# Nanobody changes against an ABC transporter ATP-binding protein

Target, an ABC transporter ATP-binding protein (possibly one domain): MDYSQSTYWIGGKTGLGFLEAIEKLKEALKTEGFGVLCDVDVQTLLKSKLGLDTSPYQILGTCNPQLSHQALDFEHDLGVLLPCNFIVYQKDEEIWIKAIDPVKMLSVVENPALDPISAQVKKKIEGVFSRIP

Starting nanobody, numbered sequentially: QVQLVESGGGLVQAGGSLRLSCAASGSDFSRYAIGWYRQAPGKQRDFLAVIGTSGSTAYADSVKGRFTISRDNAKNTAYLQMNSLKVEDTAVYYCAARDTIVRGEDYWGQGTQVTVSS

The predicted pose of the binder on its target:
């Protein structure tokens, strides 16, 4: 997978198909200690609720329980920013996988005690992406 | 409100150890995440270590493995054990209490001087 980033996300394109990318991402998340807490099929949701035909788009809410417990112990309200979301989508013929950049996400709190945790989470997310073709 | 008083600073030779204390009064200490910070002359205040309300800890890379934070809620006190001290550790050391539920203010102690001689 070609790694790239922007102001608030990290990730890149994959050569996998849309459904294959989701399944591979779930496997890679497990190897780094992330569980999938929610799985939103946005395409199906928009069709059912609004009658709209849209491209494939999935949102996965993920959690590493050990790191989440530590973060909440330092900043109890942090749950308003959690869980760490991943997206998988198809645009044209390209499949993209992206995650929230946890350094950017947690920096909103302006609490330096979170910096070691955000760095650890980012390193684990990079490990997840390294397992995806 | 919580009031914090640091103690245990002083002069120590490089390679030595010191234990700093942060004594709290005025509020329920167990409600706060407690952090240690330091500031050398002419430099910004640096984060060192934090201990959360349930005992989770985290450390800055510069002190990981040498410093240990702990707390004793029955005594309303947090501690910073500093081992293998270096001249670069010379600074004023501050503890801070952060209310993990009601955000609005961090409470700071007055600071204690640590001087590490070669």
């Amino acid at each position: 997978m070609d790694y790239s980033q922007s102001t608030y996300w990290i990730g890149g394109k994959t050569g996998l198909g849309f459904l294959e990318a989701i399944e591979k991402l779930k496997e890679a998340l497990k190897t780094e200690g992330f569980g999938v807490l929610c799985d939103v099929d946005v395409q199906t949701l928009l069709k059912s609720k609004l009658g709209l035909d849209t491209s494939p788009y999935q949102i996965l809410g993920t959690c590493n329980p050990q790191l989440s417990h530590q973060a909440l112990d330092f900043e109890h309200d942090l749950g308003v920013l959690l869980p760490c979301n991943f997206i998988v989508y198809q645009k044209d013929e390209e499949i993209w996988i992206k995650a929230i950049d946890p350094v950017k996400m947690l920096s909103v709190v302006e609490n330096p005690a979170l910096d070691p945790i955000s760095a650890q989470v980012k390193k684990k997310i990079e490990g997840v992406f390294s397992r995806i073709p | 409100q919580v009031q914090l008083v640091e103690s245990g600073g002083g002069l120590v030779q490089a390679g030595g150890s010191l234990r700093l204390s942060c004594a709290a009064s005025g509020s329920d200490f167990s409600r706060y995440a407690i952090g240690w910070y330091r500031q050398a002359p002419g430099k910004q205040r640096d984060f060192l270590a934090v201990i959360g309300t349930s005992g989770s800890t985290a450390y800055a890379d510069s002190v990981k493995g040498r410093f240990t934070i702990s707390r004793d809620n029955a005594k309303n006190t947090a501690y910073l054990q500093m081992n293998s001290l270096k001249v670069e550790d010379t600074a004023v050391y501050y503890c801070a209490a952060r209310d993990t539920i009601v955000r609005g203010e961090d409470y700071w102690g007055q600071g204690t001087q640590v001087t590490v001689s070669s």

Every structure and binding effect described here is predicted by computation, not measured.

## T100Y

Under T100Y, the predicted interface is neither stronger nor weaker than that of the parent sequence, the best design so far. In CDR3, T100 makes a backbone-to-backbone hydrogen bond with H76, in a target loop. Tyrosine rests against H76 instead, perhaps offsetting the lost bond. The change is not kept.

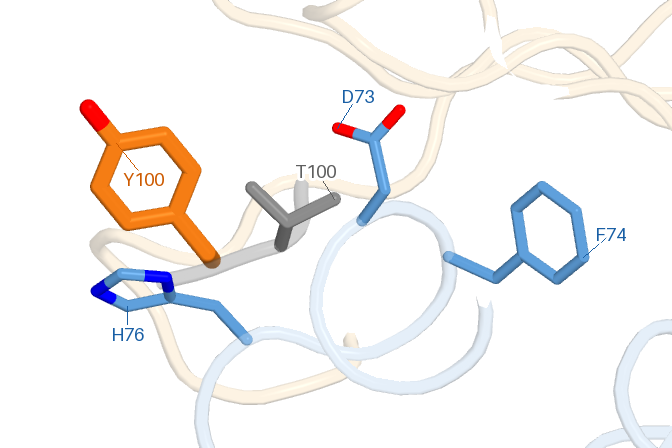
T100Y beside target D73, F74 and H76, with the old side chain gray, the new one orange and target residues blue. The close-ups each come from a single predicted structure, whose polar contacts are dashed; the text follows the consensus of the predictions, so the two can differ.

## V50T

The V50T mutant is predicted to bind less strongly. V50, in CDR2, lies against F74 and A113 on the target's helices, and the mutant cannot be placed reliably on the target. Threonine is similar in size, so its hydroxyl may suit this nonpolar patch poorly. Valine stays.

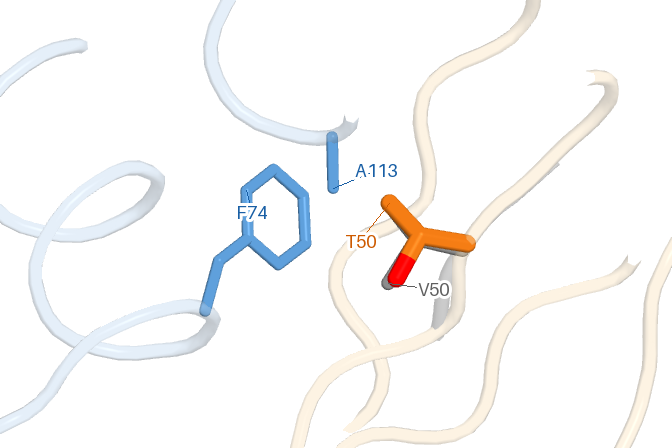
V50T with target F74 and A113.

## S54Q + V102H

The modelled interaction of S54Q + V102H gains strength over the parent sequence. In CDR2, Q54 keeps the backbone hydrogen bond to target D73 but trades serine's side-chain bond for packing against that residue. Position 102, in CDR3, has no steady contact before or after. Neither change can be credited alone, and both are carried forward.

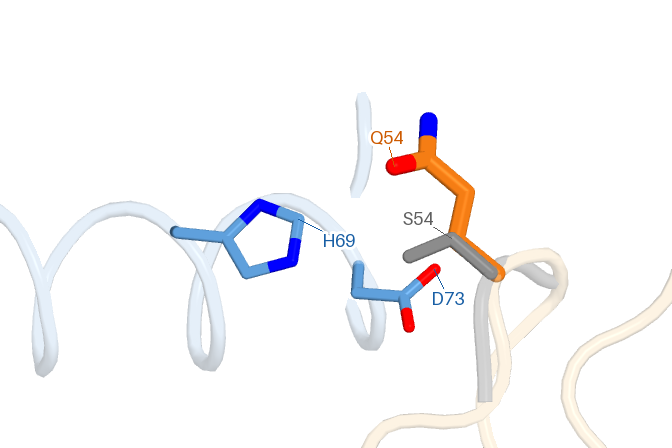
S54Q with target H69 and D73.

## Y59P

If Y59P is made, binding is expected to be poorer. Either residue at this CDR2 position only grazes target P116, so contacts do not explain the loss. Proline may distort the strand beside binder A58, which meets target F74 and P116. Tyrosine stays.

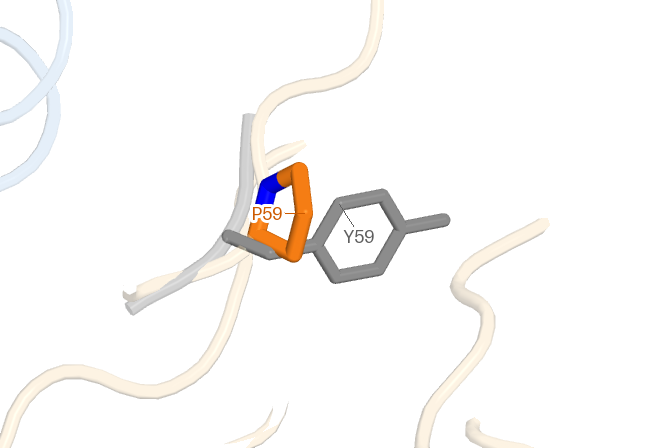
Y59P, with no target residue close enough to be drawn.

## D106N

The D106N mutant is expected to show stronger binding than the parent sequence. This CDR3 position has no steady target contact with either residue. Removing a negative charge could help near an acidic target surface, or alter the loop's shape, but the contacts establish neither. N106 is retained.

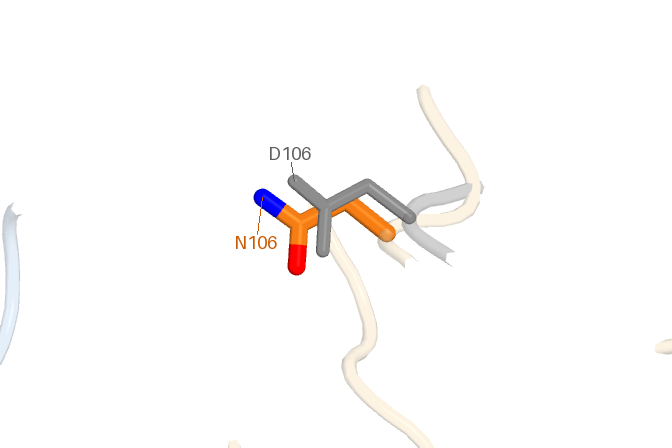
D106N, with no target residue within drawing range.

## A33F + T100Q

Under A33F + T100Q, the predicted interface becomes far weaker. In the parent sequence, A33 of CDR1 lightly brushes target D73 and F74, while T100 now sits against target E75 and H76. The mutant has no dependable binding geometry. Phenylalanine may crowd a tight space, though glutamine could also be responsible. Both are dropped.

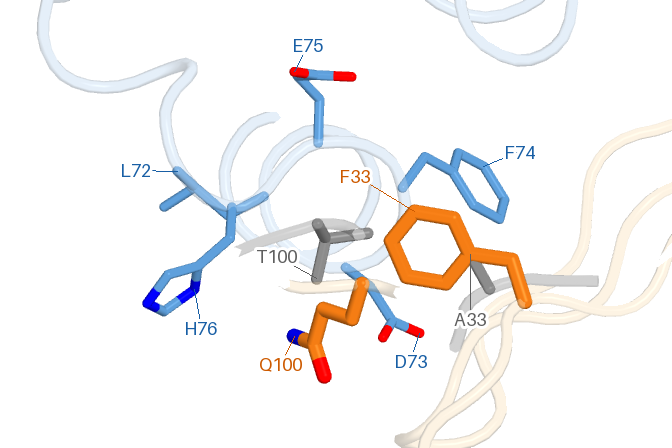
A33F + T100Q with target L72 through H76.

## I51V + D99E + T100V

The I51V + D99E + T100V mutant is predicted to bind more strongly. V100 replaces threonine's packing against target E75 and H76 with a contact to F74 and a backbone-to-backbone hydrogen bond with H76. Binder H102 gains a backbone hydrogen bond to target D77. V51, in CDR2, now just reaches F74, while CDR3 position 99 still lacks steady contact. A nonpolar side chain against F74 plausibly helps, but no change is isolated. All three join the parent sequence.

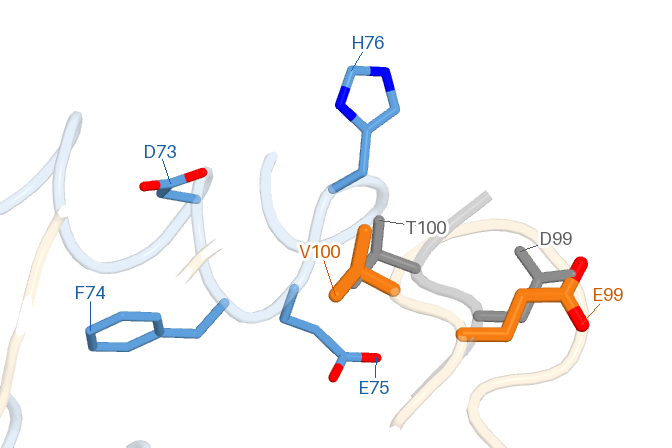
T100V and D99E with target D73, F74, E75 and H76.

## Q54W

The modelled interaction of Q54W loses a great deal of strength. Tryptophan keeps the backbone bond to target D73 and extends its packing to H69 and L72. However, binder V100 shifts its packing from target F74 to H76, and H102 loses its bond to target D77. The bulky ring may gain local contact by unseating CDR3. Glutamine stays.

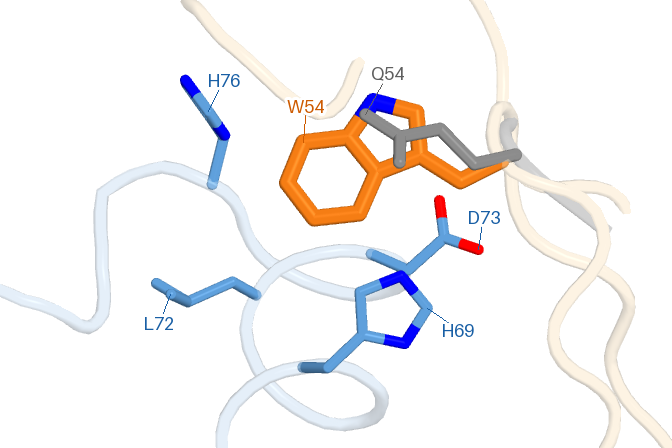
Q54W with target H69, L72, D73 and H76.

## V50D + Y59I

If V50D + Y59I is made, binding is expected to be poorer. D50 still meets target F74 and A113, and I59, like tyrosine, only skims P116. Despite small gains elsewhere, binder R98 loses its salt bridge to target E75 and its contact with N111, and framework F47 leaves target P116. A charge on the nonpolar patch is a plausible cause, consistent with V50T, though I59 may contribute. Neither is kept.

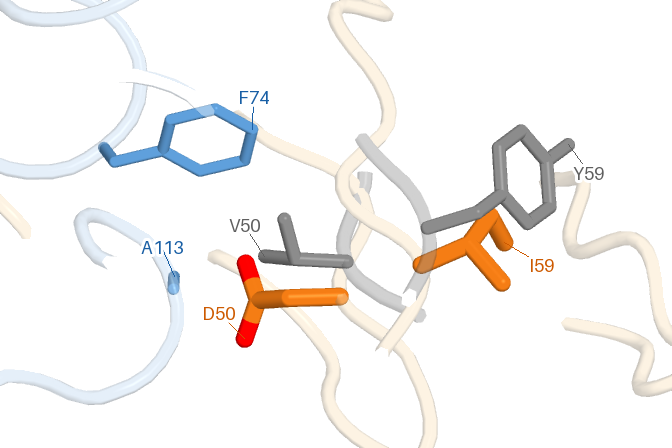
V50D + Y59I with target F74 and A113.

## T53L + R98Q + V100I

The T53L + R98Q + V100I mutant shows computed binding on par with the parent sequence. In CDR2, L53 loses threonine's side-chain hydrogen bond to target D73 but keeps the backbone one. In CDR3, Q98 gives up the E75 salt bridge and hydrogen-bonds to target N111, while binder R103 takes over the bridge. I100 keeps valine's contacts and adds packing against target D73 and H76. Gains and losses may cancel, and the parent sequence stands.

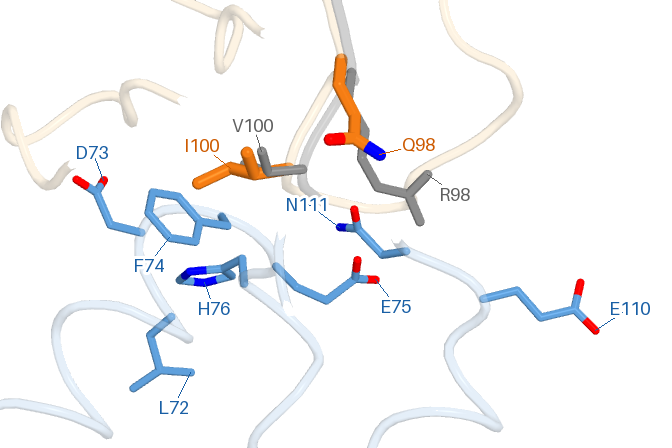
V100I and R98Q with target L72 through H76, E110 and N111.

## A58V + Y59L + I101T

Under A58V + Y59L + I101T, the predicted interface becomes weaker. V58 adds target Q70 and I117 to alanine's contacts, L59 remains marginal to P116, and T101 in CDR3 lies against target H76 as isoleucine does. Binder T53 and T57 gain backbone hydrogen bonds and A33 meets target F74, but S56 loses its F74 contact. These mostly added contacts do not explain the decline. All three changes are dropped.

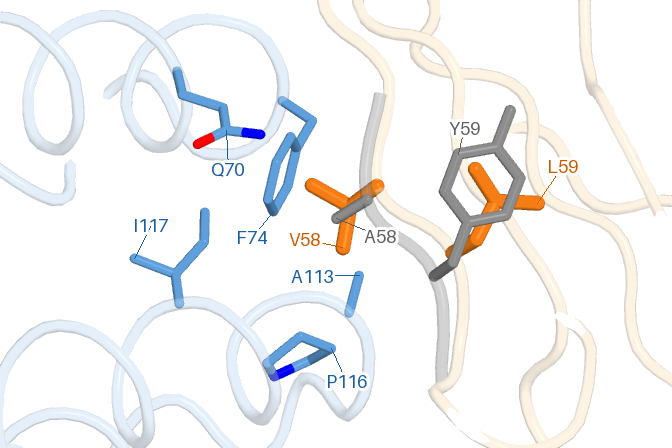
A58V and Y59L with target Q70, F74, A113, P116 and I117.

## G52R + G55L

The G52R + G55L mutant is predicted to bind far less strongly. In CDR2, G52 sits at the edge of contact with target D73 and F74, and the G55 backbone hydrogen-bonds to D73. The mutant yields no reliable complex. Large side chains may collide with the target helix or disrupt a turn that needs glycine. Both glycines stay.

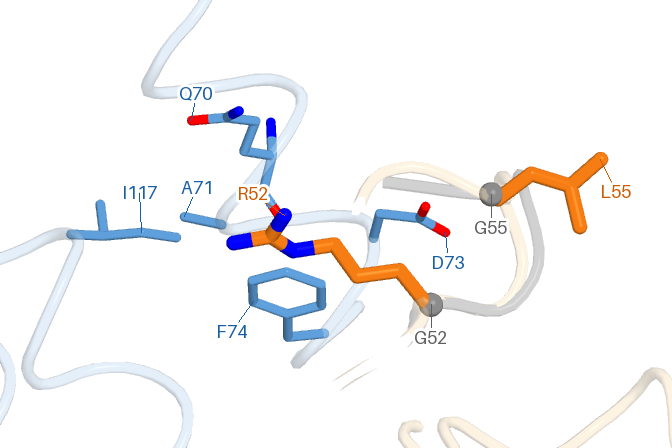
G52R + G55L laid onto the parent sequence's pose, with target Q70, A71, D73, F74 and I117.

## I101V

The modelled interaction of I101V keeps the strength of the parent sequence. Valine leans on target H76 just as isoleucine does, suggesting that the extra carbon adds little. The change is not adopted.

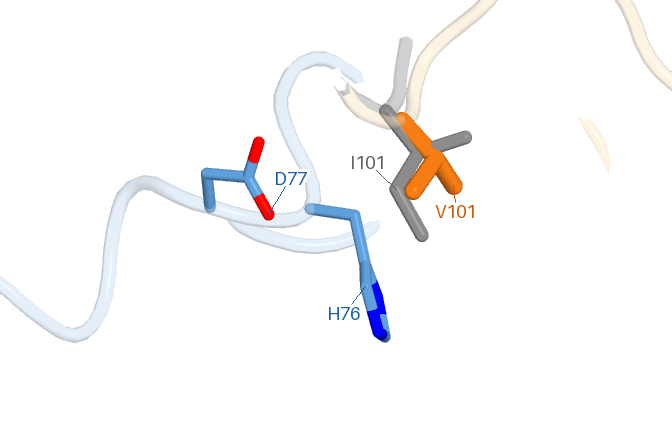
I101V with target H76 and D77.

## Q54L + I101N

If Q54L + I101N is made, binding is expected to be poorer. L54 keeps its contacts with target D73 and adds H69, while N101 largely withdraws from H76. Binder V100 still touches target H76 but loses its backbone bond there and its F74 contact, and H102 loses its bond to target D77. CDR3 appears to loosen, much as with Q54W, but either change could cause this. Neither is kept.

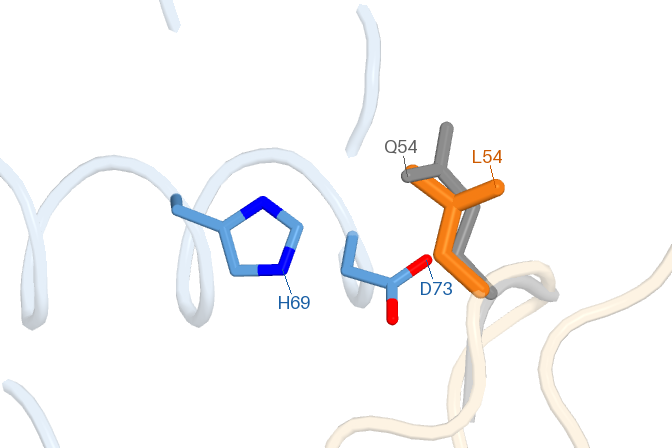
Q54L with target H69 and D73.

## R103G

The R103G mutant is expected to show stronger binding than the parent sequence. This CDR3 arginine forms a salt bridge with target E75 in the starting design but has no steady contact in the parent sequence. Glycine comes only faintly into contact with target E75 and D77, and binder T57 gains a backbone hydrogen bond to target Q70. Shedding an idle side chain may let the loops settle better. G103 is carried forward.

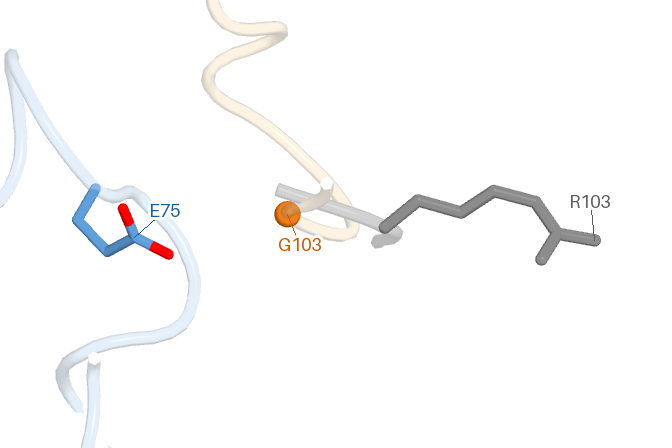
R103G with target E75.

## S30R

Under S30R, the predicted interface is essentially unchanged in strength. Neither residue at this CDR1 position holds a steady target contact, so the added charge seems to find no partner. Serine stays.

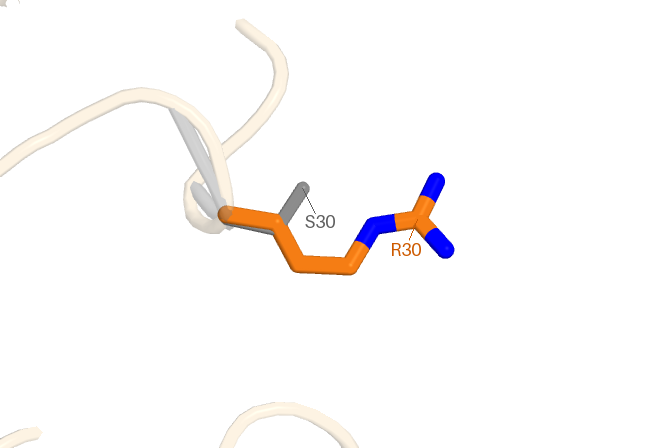
S30R, with no target residue near enough to be shown.

## G55K + T57M + R98N

The G55K + T57M + R98N mutant is predicted to bind far less strongly. K55 retains the backbone bond to target D73, but M57 in CDR2 loses the bond to Q70 and only grazes F74. N98 exchanges the salt bridge to target E75 for a hydrogen bond and leaves N111. Unlike in the R98Q mutant, no R103 is available to replace the bridge, which may matter, as may losing glycine at 55. All three are dropped.

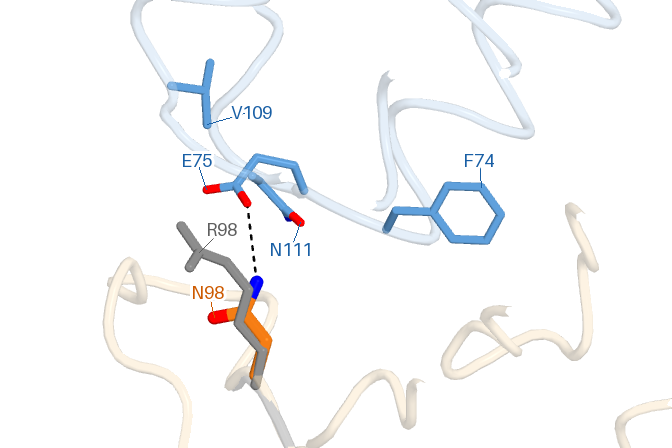
R98N with target F74, E75, V109 and N111.

## V51I + T53L

The modelled interaction of V51I + T53L matches the parent sequence in strength. Position 51 stays at the fringe of target F74. L53 again keeps only the backbone bond to target D73, suggesting that threonine's hydroxyl is dispensable. Neither change is adopted.

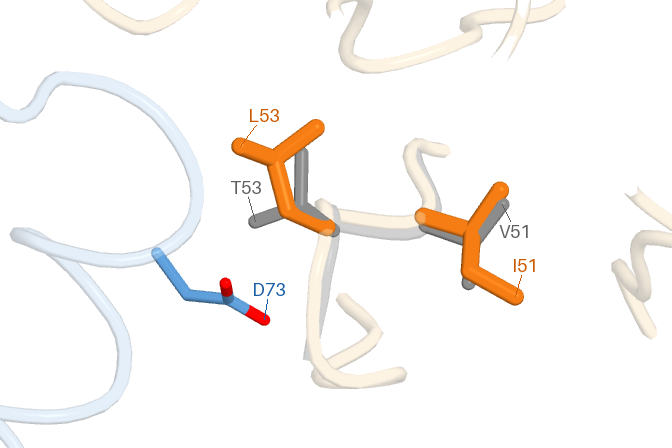
V51I + T53L with target D73.

## What the predictions favor

The best design carries I51V + S54Q + D99E + T100V + V102H + R103G + D106N. It is predicted to bind far better than the start, with a confidently modelled interface.

Final sequence: QVQLVESGGGLVQAGGSLRLSCAASGSDFSRYAIGWYRQAPGKQRDFLAVVGTQGSTAYADSVKGRFTISRDNAKNTAYLQMNSLKVEDTAVYYCAAREVIHGGENYWGQGTQVTVSS

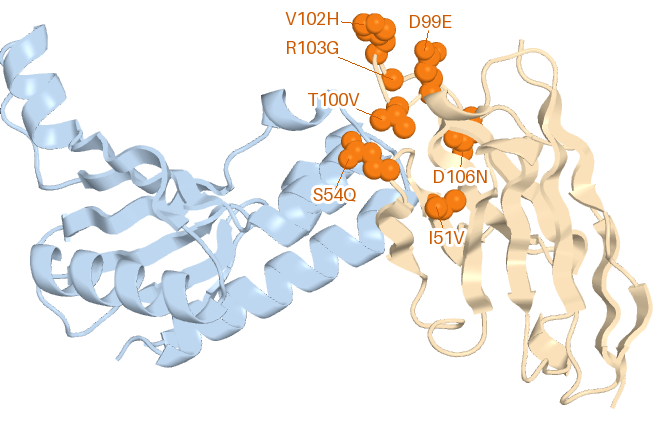
The final complex, with the target pale blue, the binder pale orange and side chains that differ from the start as orange spheres.

The predictions favor a CDR2 whose residues 53 to 56 hydrogen-bond through their backbone to target D73, supported by the S56 hydroxyl and the T57 backbone bond to target Q70. Glycine is the safest choice at 52 and 55. Position 53 accepts leucine, while 54 does well with glutamine and badly with tryptophan.

Target F74, P112, A113 and P116 form a nonpolar surface, covered by binder Y37, F47, V50 and A58. Position 50 favors valine over polar or charged replacements.

In CDR3, the predictions favor an arginine, here R98, paired with target E75, and branched nonpolar residues at 100 and 101 against target F74 and H76. Backbone bonds from 100 to H76 and from 102 to D77 are worth preserving. G103 and N106 each improve predicted binding without steady contacts of their own.

Proline at 59 is best avoided, and no mutant replacing Y59 matches its parent. Added bulk at 33 and 58 is suspect, though tested only in combination. Extra local contact is a poor guide, especially when CDR3 loses its hold on the target.